# Side-chain swaps in a minibinder against ZapA

The target was the bacterial cell division protein ZapA.

Target sequence: MAASRNYTEVIIDGKVFTLSGFESEEYLQKVSNYLNHKIAECSENESYKKQSSDTKSILLALNIADDYFKAKEQGTSLEIDMESKDKEMYDLKHELISAQIKLENADRAMEKMKEENQELQMKIVQLETEMKNHRKN

Starting binder sequence: SGAEFMAQLQALFSMTDEQQIARTQQMIEDLEEELEEAEGDESRREDLKVMILIVQVLKQIFESVWADNN

Predicted complex (target, then binder):
């Protein structure tokens, strides 16, 4: 409500137009630059060049609107795909961390079993020695 | 919507210069009303701003053609 309407002069197809709205001058100039690029593209077509001024302007508007909405749809689809990929990466990171923890635990368990095995082997040797050569002597 | 906007533009082909000026003015007013109602929806607001600028240029072109013929 407090924002005033901006009136910006832009050059479109070599003519001066006054655009109005609540957007910045920078944004309106960006839009005008896009329009000029599109006009240049359309002007390469002889069929377009032969049309009346009214017909040209409507055809240009349709072409620009179609391009804009197609690009917007593609951008939205890419954003959805990116969000899906980000979630997949997040899930994979957690799976990797979980697997690393399981590996660490398995290594610890294996180390503990090696220690127990060594202790049992020493105990066997000790008992065999006591049985075999105890002279009580 | 994009499809409704395209249909509104296509309807201009069959109009006189005076009808084109009146229709584009009505389109601008309707779109500006929609823009006010779209607070908080940045994607829709972007679409509306683009549509308003397109129609503003069209209206000025139609006004120029009408003035040349009258």
């Amino acid at each position: 409500m407090a924002a005033s309407r901006n009136y910006t002069e832009v050059i479109i197809d070599g003519k001066v137009f006054t655009l109005s709205g609540f957007e910045s001058e920078e944004y309106l100039q960006k839009v005008s630059n896009y329009l000029n690029h599109k006009i240049a593209e359309c002007s390469e077509n002889e069929s377009y060049k032969k049309q009346s001024s009214d017909t040209k302007s409507i055809l240009l508007a349709l072409n620009i609107a179609d391009d804009y909405f197609k690009a917007k749809e593609q951008g939205t689809s890419l954003e959805i795909d990116m969000e899906s990929k980000d979630k997949e990466m997040y899930d994979l990171k957690h799976e990797l961390i979980s697997a690393q923890i399981k590996l660490e635990n398995a290594d610890r368990a294996m180390e503990k079993m090696k220690e127990e095995n060594q202790e049992l082997q020493m105990k066997i040797v000790q008992l065999e020695t006591e049985m075999k050569n105890h002279r009580k002597n | 919507s994009g499809a409704e906007f395209m249909a509104q533009l296509q309807a201009l082909f069959s109009m006189t210069d005076e009808q084109q000026i009146a229709r584009t003015q009505q389109m601008i007013e309707d779109l500006e009303e929609e823009l006010e109602e779209a607070e908080g929806d940045e994607s829709r607001r972007e679409d509306l701003k683009v549509m308003i600028l397109i129609v503003q240029v069209l209206k000025q072109i139609f006004e120029s053609v009408w003035a040349d013929n009258n």

All structures and outcomes below were predicted by computation and were not tested experimentally.

## Variant 1: Gln20 to Ala

The swap of Gln20 to Ala, in binder helix 2, greatly diminished predicted binding. Glutamine had only grazed ZapA Asp54 and Ile58, yet with alanine the binder could not be placed reliably. Such faint contacts did not explain so large a loss. The starting design remained the current lead.

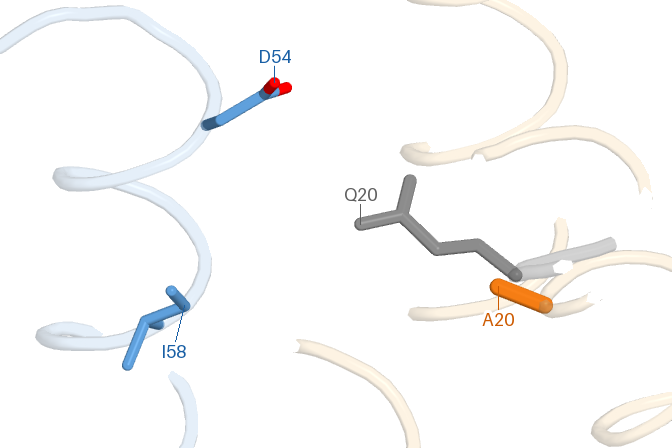
Gln20 to Ala, with the old side chain in gray, the new one in orange, and ZapA Asp54 and Ile58 in blue. Only one of the repeated predictions is pictured each time, with dashes for its possible hydrogen bonds; a bond that most other predictions lack is treated as absent in the text.

## Variant 2: Ile54 to Met

With Ile54 to Met, in binder helix 3, predicted affinity fell far below that of the current lead. Isoleucine had rested against Ala61, Ile64 and Ala65 on a ZapA helix, whereas the variant had no dependable bound structure. Methionine is also nonpolar, so this patch probably depended on the compact, branched shape of isoleucine.

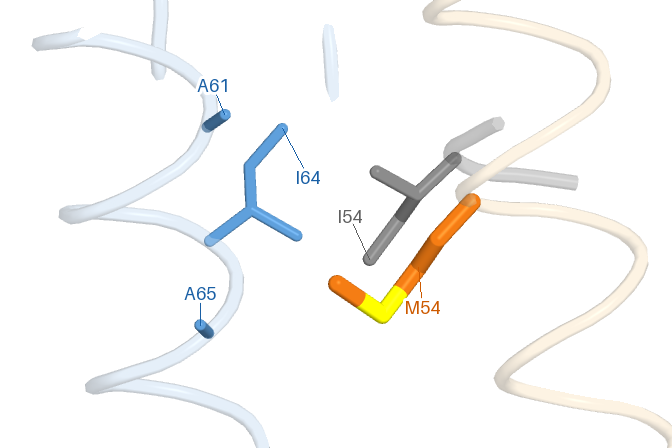
Ile54 to Met beside ZapA Ala61, Ile64 and Ala65.

## Variant 3: Gln56 to Lys

For Gln56 to Lys, in binder helix 3, computed binding was much lower. Glutamine had hydrogen-bonded to both the backbone and the side chain of Ser20, on a ZapA strand. With lysine, the binder's position became uncertain. An amide can donate and accept hydrogen bonds, while a charged lysine side chain only donates, which may have broken the pairing.

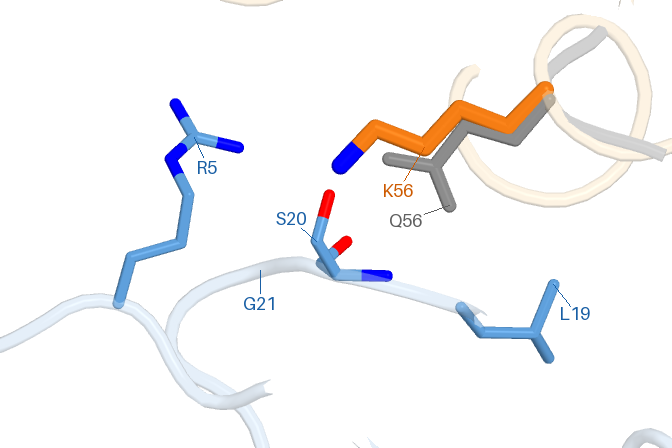
Gln56 to Lys, overlaid on the earlier design's pose, with ZapA Arg5, Leu19, Ser20 and Gly21.

## Variant 4: Met6 to Trp

Modelled binding deteriorated sharply after the swap of Met6 to Trp in binder helix 1. Methionine had lain across ZapA Leu62, Ala65 and Asp66, and no trustworthy complex emerged with tryptophan. The rigid indole ring was probably too bulky for a surface that a flexible chain could follow.

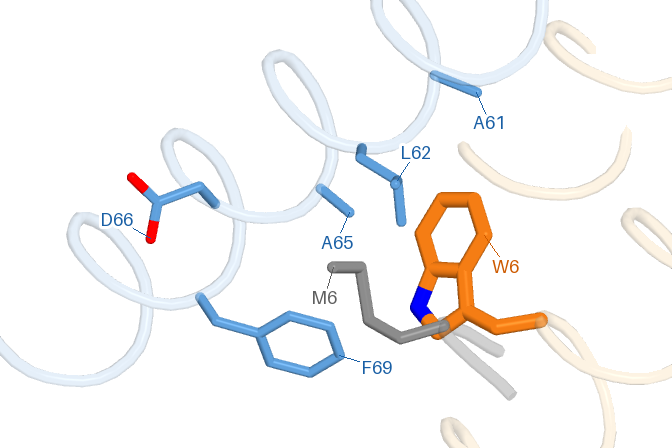
Met6 to Trp with ZapA Ala61, Leu62, Ala65, Asp66 and Phe69.

## Variant 5: Ser64 to Tyr

Here Ser64 to Tyr was examined, near the end of binder helix 3, and it enhanced predicted binding. Serine had made no lasting contact with the target. Tyrosine reached a ZapA strand, packing against Lys15 and Phe17 and hydrogen-bonding to the backbone of Val16.

A ring tipped with a hydroxyl suits a strand that offers both greasy side chains and polar backbone groups. These gains apparently outweighed a lost contact between binder Val65 and ZapA Asp54. This variant became the current lead.

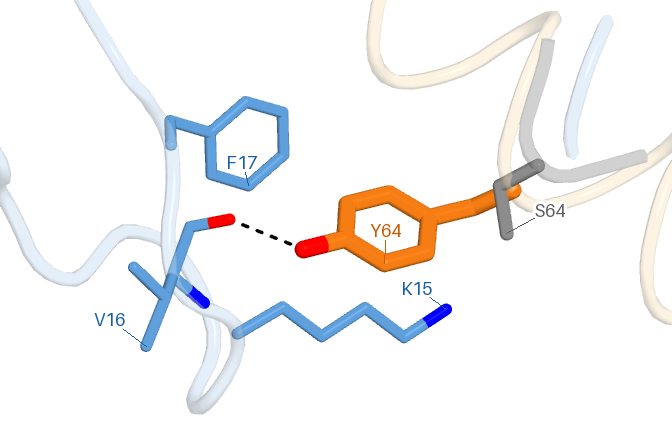
Ser64 to Tyr beside ZapA Lys15, Val16 and Phe17.

## Variant 6: Leu9 to Met

With Leu9 to Met, in binder helix 1, computed affinity dropped far below that of the current lead. Both side chains touched ZapA Ala61 and Leu62, so the contacts did not account for the result. Leucine may have fitted more snugly, or cost less to hold still than the flexible methionine.

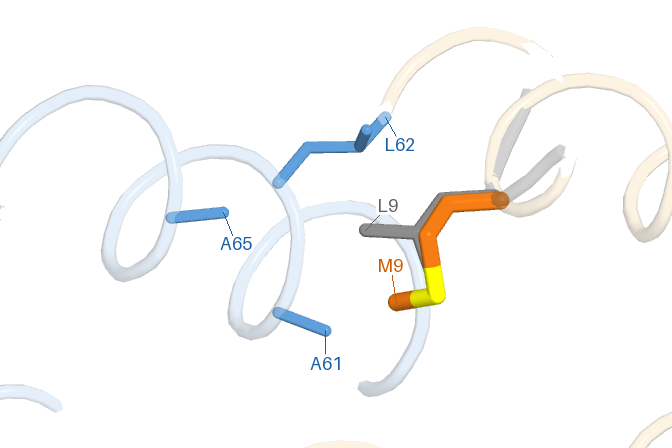
Leu9 to Met with ZapA Ala61, Leu62 and Ala65.

## Variant 7: Asp17 to Leu

For Asp17 to Leu, in binder helix 2, predicted binding was higher. The aspartate had sat close to ZapA Asp54, bringing negative charges together. Leucine formed no persistent target contact, so the benefit most likely came from relieving that repulsion. Although binder Leu53 lost its contact with ZapA Leu19, this variant became the current lead, carrying both Leu17 and Tyr64.

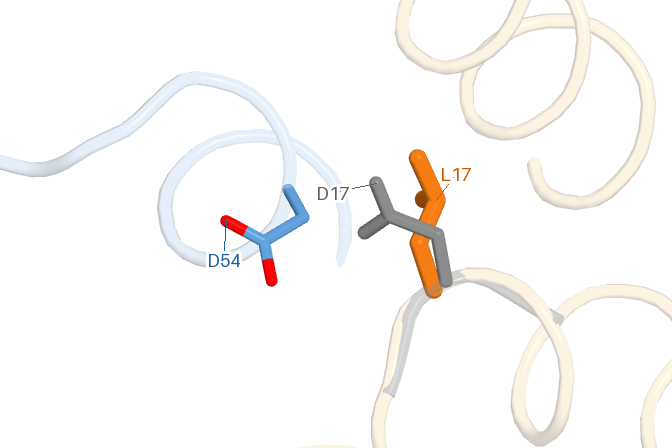
Asp17 to Leu with ZapA Asp54.

## Variant 8: Lys49 to Gly

Modelled binding deteriorated after the swap of Lys49 to Gly in binder helix 3. Lysine had formed a salt bridge with Glu23 in a ZapA loop, and glycine offered nothing in its place. Elsewhere, binder Leu53 regained ZapA Leu19, while binder Val57 lost ZapA Phe17. The cause need not have been charge, since glycine also removes all side-chain packing and tends to loosen a helix.

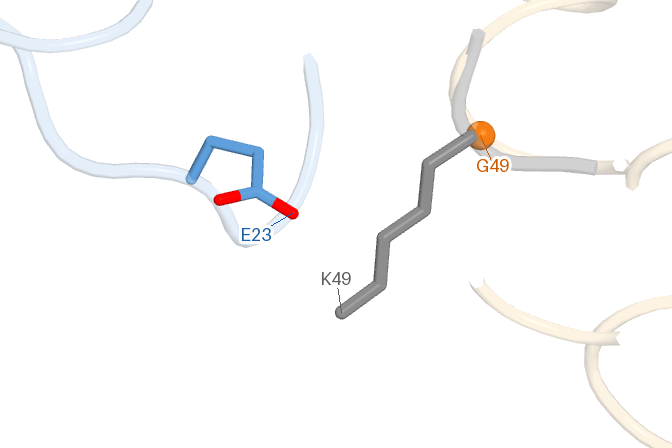
Lys49 to Gly with ZapA Glu23.

## Variant 9: Val50 to Tyr

Here Val50 to Tyr was examined, in binder helix 3, and predicted binding was essentially unaffected. Valine had leaned on ZapA Tyr68, and tyrosine kept that contact while extending to ZapA Ile64. The site seemed to have room for a ring without rewarding it, and the current lead kept valine.

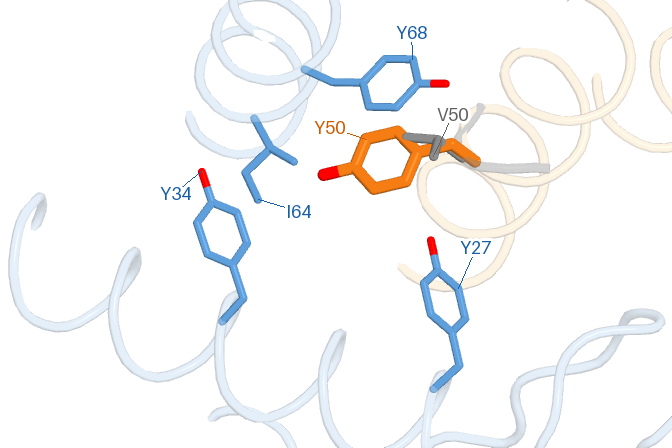
Val50 to Tyr among ZapA Tyr27, Tyr34, Ile64 and Tyr68.

## Variant 10: Asp47 to Glu

With Asp47 to Glu, in binder helix 3, expected affinity was greatly diminished relative to the current lead. Aspartate had packed against ZapA Tyr68, hydrogen-bonded to it, and formed a salt bridge with ZapA Lys72. Glutamate kept the bridge and touched Tyr68, Phe69 and Lys72, but lost the hydrogen bond.

The effects spread along the interface. Binder Ser43 lost its backbone hydrogen bond to ZapA Lys72, binder Gln20 its hydrogen bond to ZapA Asp54, and binder Phe13 its contact with ZapA Thr55, although binder Leu53 regained ZapA Leu19. One extra methylene group apparently upset a precise polar arrangement even though the charge was unchanged.

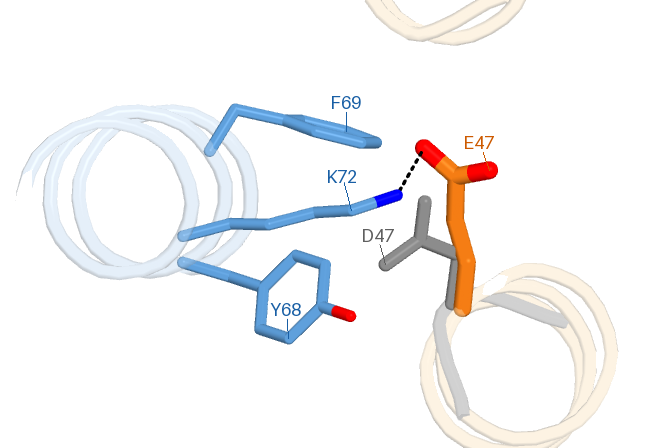
Asp47 to Glu beside ZapA Tyr68, Phe69 and Lys72.

## Variant 11: Asp47 to Gly

For Asp47 to Gly, computed binding was much lower. Glycine merely brushed ZapA Tyr68, and the aspartate's hydrogen bond and salt bridge both disappeared, as did a hydrogen bond from binder Ser43 to ZapA Lys72. Together with the glutamate variant, this suggested that the position needed a carboxylate held at just the reach of aspartate.

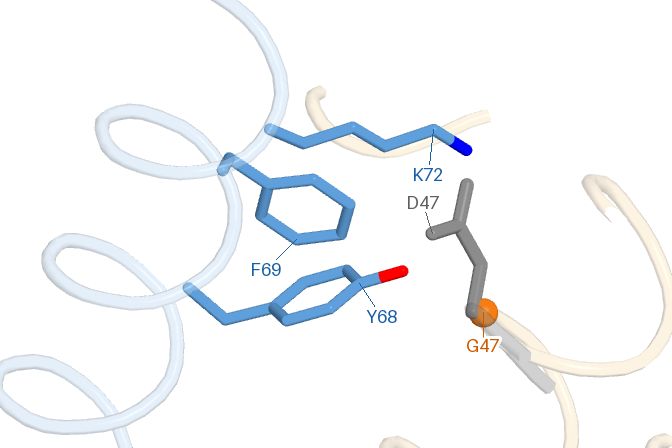
Asp47 to Gly with ZapA Tyr68, Phe69 and Lys72.

## Variant 12: Lys49 to Met

Predicted binding remained comparable after the swap of binder Lys49 to Met. The salt bridge to ZapA Glu23 gave way to packing against ZapA Phe22. Set beside the glycine variant, this implied that the charge was dispensable as long as a long, helix-friendly side chain still reached the target. The current lead kept lysine.

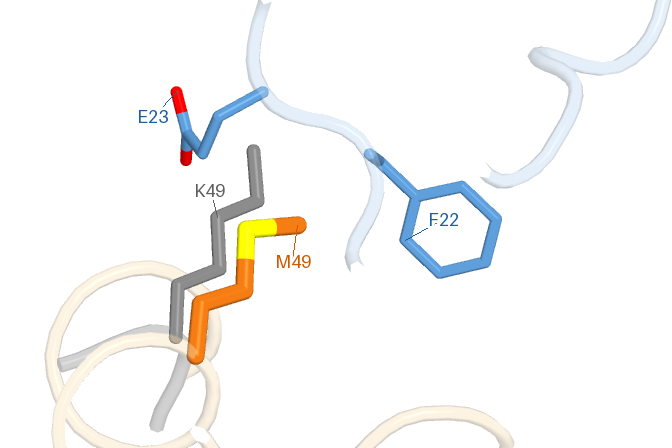
Lys49 to Met beside ZapA Phe22 and Glu23.

## Variant 13: Ser43 to Asp

Here Ser43 to Asp was examined, early in binder helix 3, and it left modelled binding about the same. Both residues made a backbone hydrogen bond to ZapA Lys72, but serine's additional hydrogen bond was lost and no salt bridge replaced it. That bond may have mattered little, or general attraction to the lysine may have compensated. Serine was kept.

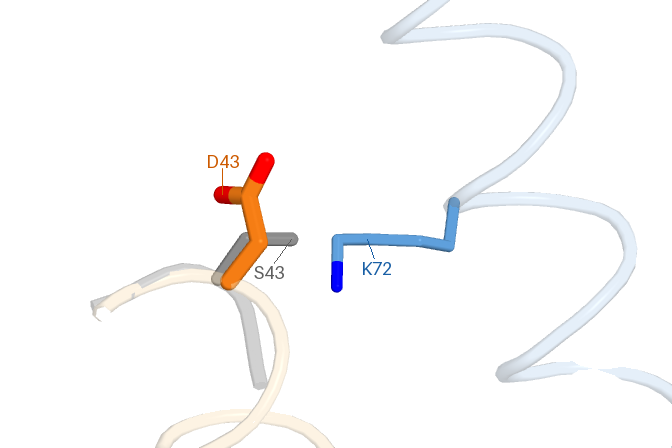
Ser43 to Asp with ZapA Lys72.

## Variant 14: Val57 to Ile

With Val57 to Ile, in binder helix 3, the predicted affinity of the current lead was retained. Valine had touched ZapA Ile12 and Phe17, and isoleucine added Leu19 and Leu35. The wider contact brought no clear benefit, perhaps because valine already covered this hydrophobic patch adequately. The swap was not carried forward.

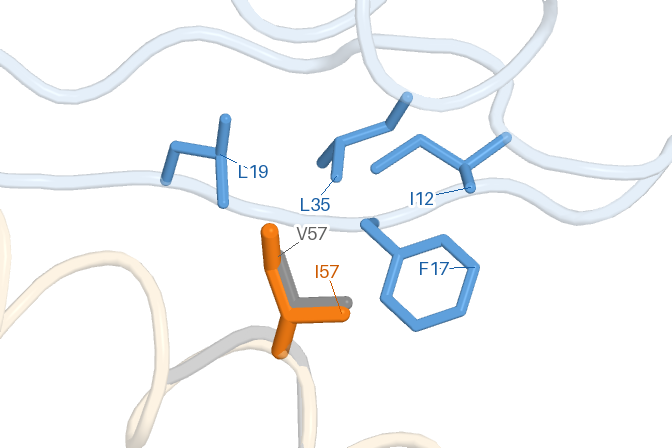
Val57 to Ile among ZapA Ile12, Phe17, Leu19 and Leu35.

## Variant 15: Leu9 to Glu

For Leu9 to Glu, in binder helix 1, expected binding was far lower. Leucine had nestled against ZapA Ala61 and Leu62, whereas the glutamate variant found no convincing position on the target. Burying a charge against nonpolar residues was probably costly. Since methionine had also fared badly, the site appeared to select for shape as well as hydrophobicity.

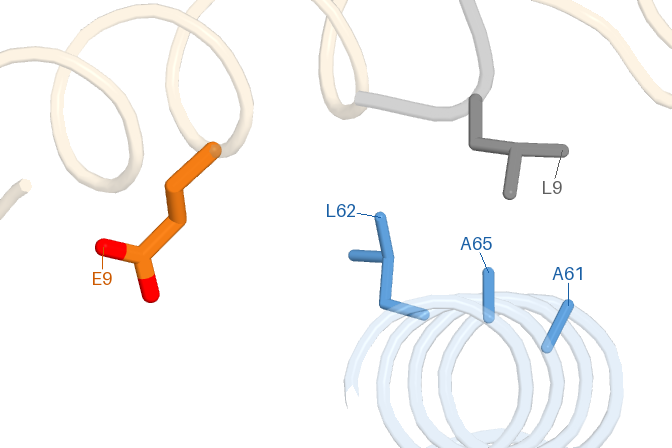
Leu9 to Glu, overlaid on the earlier design's pose, with ZapA Ala61, Leu62 and Ala65.

## Variant 16: Ile61 to Met

Predicted binding improved after the swap of Ile61 to Met in binder helix 3. Methionine preserved isoleucine's contacts with ZapA Phe17 and Ser57 and reached onward to Leu60. In addition, binder Val57 now met ZapA Leu35, and binder Val65 met ZapA Ser53.

The longer, unbranched chain probably filled space between the target's strand and helix that isoleucine could not reach. The same exchange had fared poorly at binder position 54, so its value depended on the surroundings. This variant became the current lead.

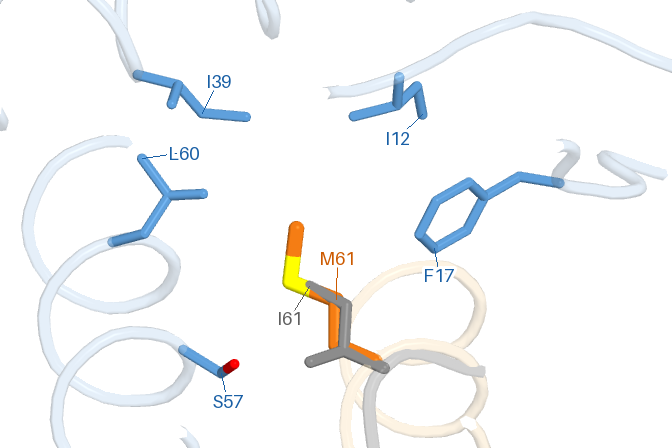
Ile61 to Met among ZapA Ile12, Phe17, Ile39, Ser57 and Leu60.

## The resulting design

The best design overall was variant 16, which combined Ser64 to Tyr, Asp17 to Leu and Ile61 to Met. It was predicted to bind far better than the starting design, and its interface was modelled with confidence.

Final binder sequence: SGAEFMAQLQALFSMTLEQQIARTQQMIEDLEEELEEAEGDESRREDLKVMILIVQVLKQMFEYVWADNN

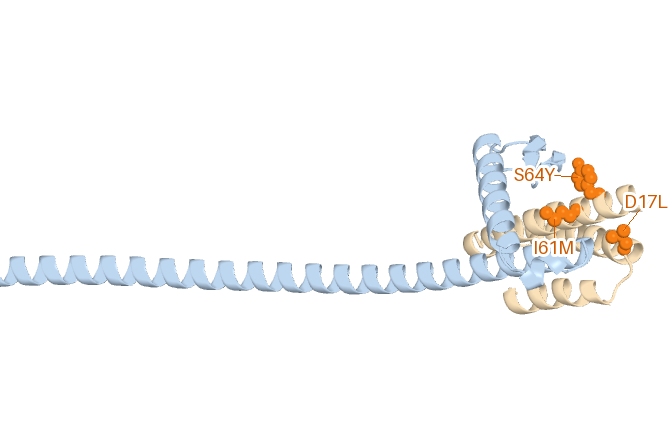
The whole final complex, with ZapA in pale blue, the binder in pale orange, and the side chains that differ from the start as orange spheres.

## What ZapA wants from a binder

The predictions favored a closely fitted nonpolar face against the ZapA helix bearing Ile58, Ala61, Leu62 and Ala65. Binder Met6, Leu9 and Ile54 were strongly preferred to every replacement tried. Binder Phe13, Leu58 and Phe62 also lay against this helix, but were not varied. Toward ZapA Phe17, the favored binder residues were a long, flexible methionine at 61, a tyrosine able to hydrogen-bond to the strand backbone at 64, and either valine or isoleucine at 57.

Around this core, the predictions favored exact polar partners: binder Asp47 for ZapA Tyr68 and Lys72, binder Gln56 for ZapA Ser20, and binder Gln20 near ZapA Asp54. An uncharged leucine was preferred at binder position 17. Other binder positions were more forgiving, with serine or aspartate accepted at 43, lysine or methionine at 49, and valine or tyrosine at 50.

The features to avoid, according to the predictions, were a negative charge near ZapA Asp54, a bulky ring at binder position 6, an acidic residue at 9, and glycine at 47 or 49. Even conservative swaps at binder positions 9, 47 and 54 carried large predicted penalties, which suggested that length and branching mattered there as well as chemical class.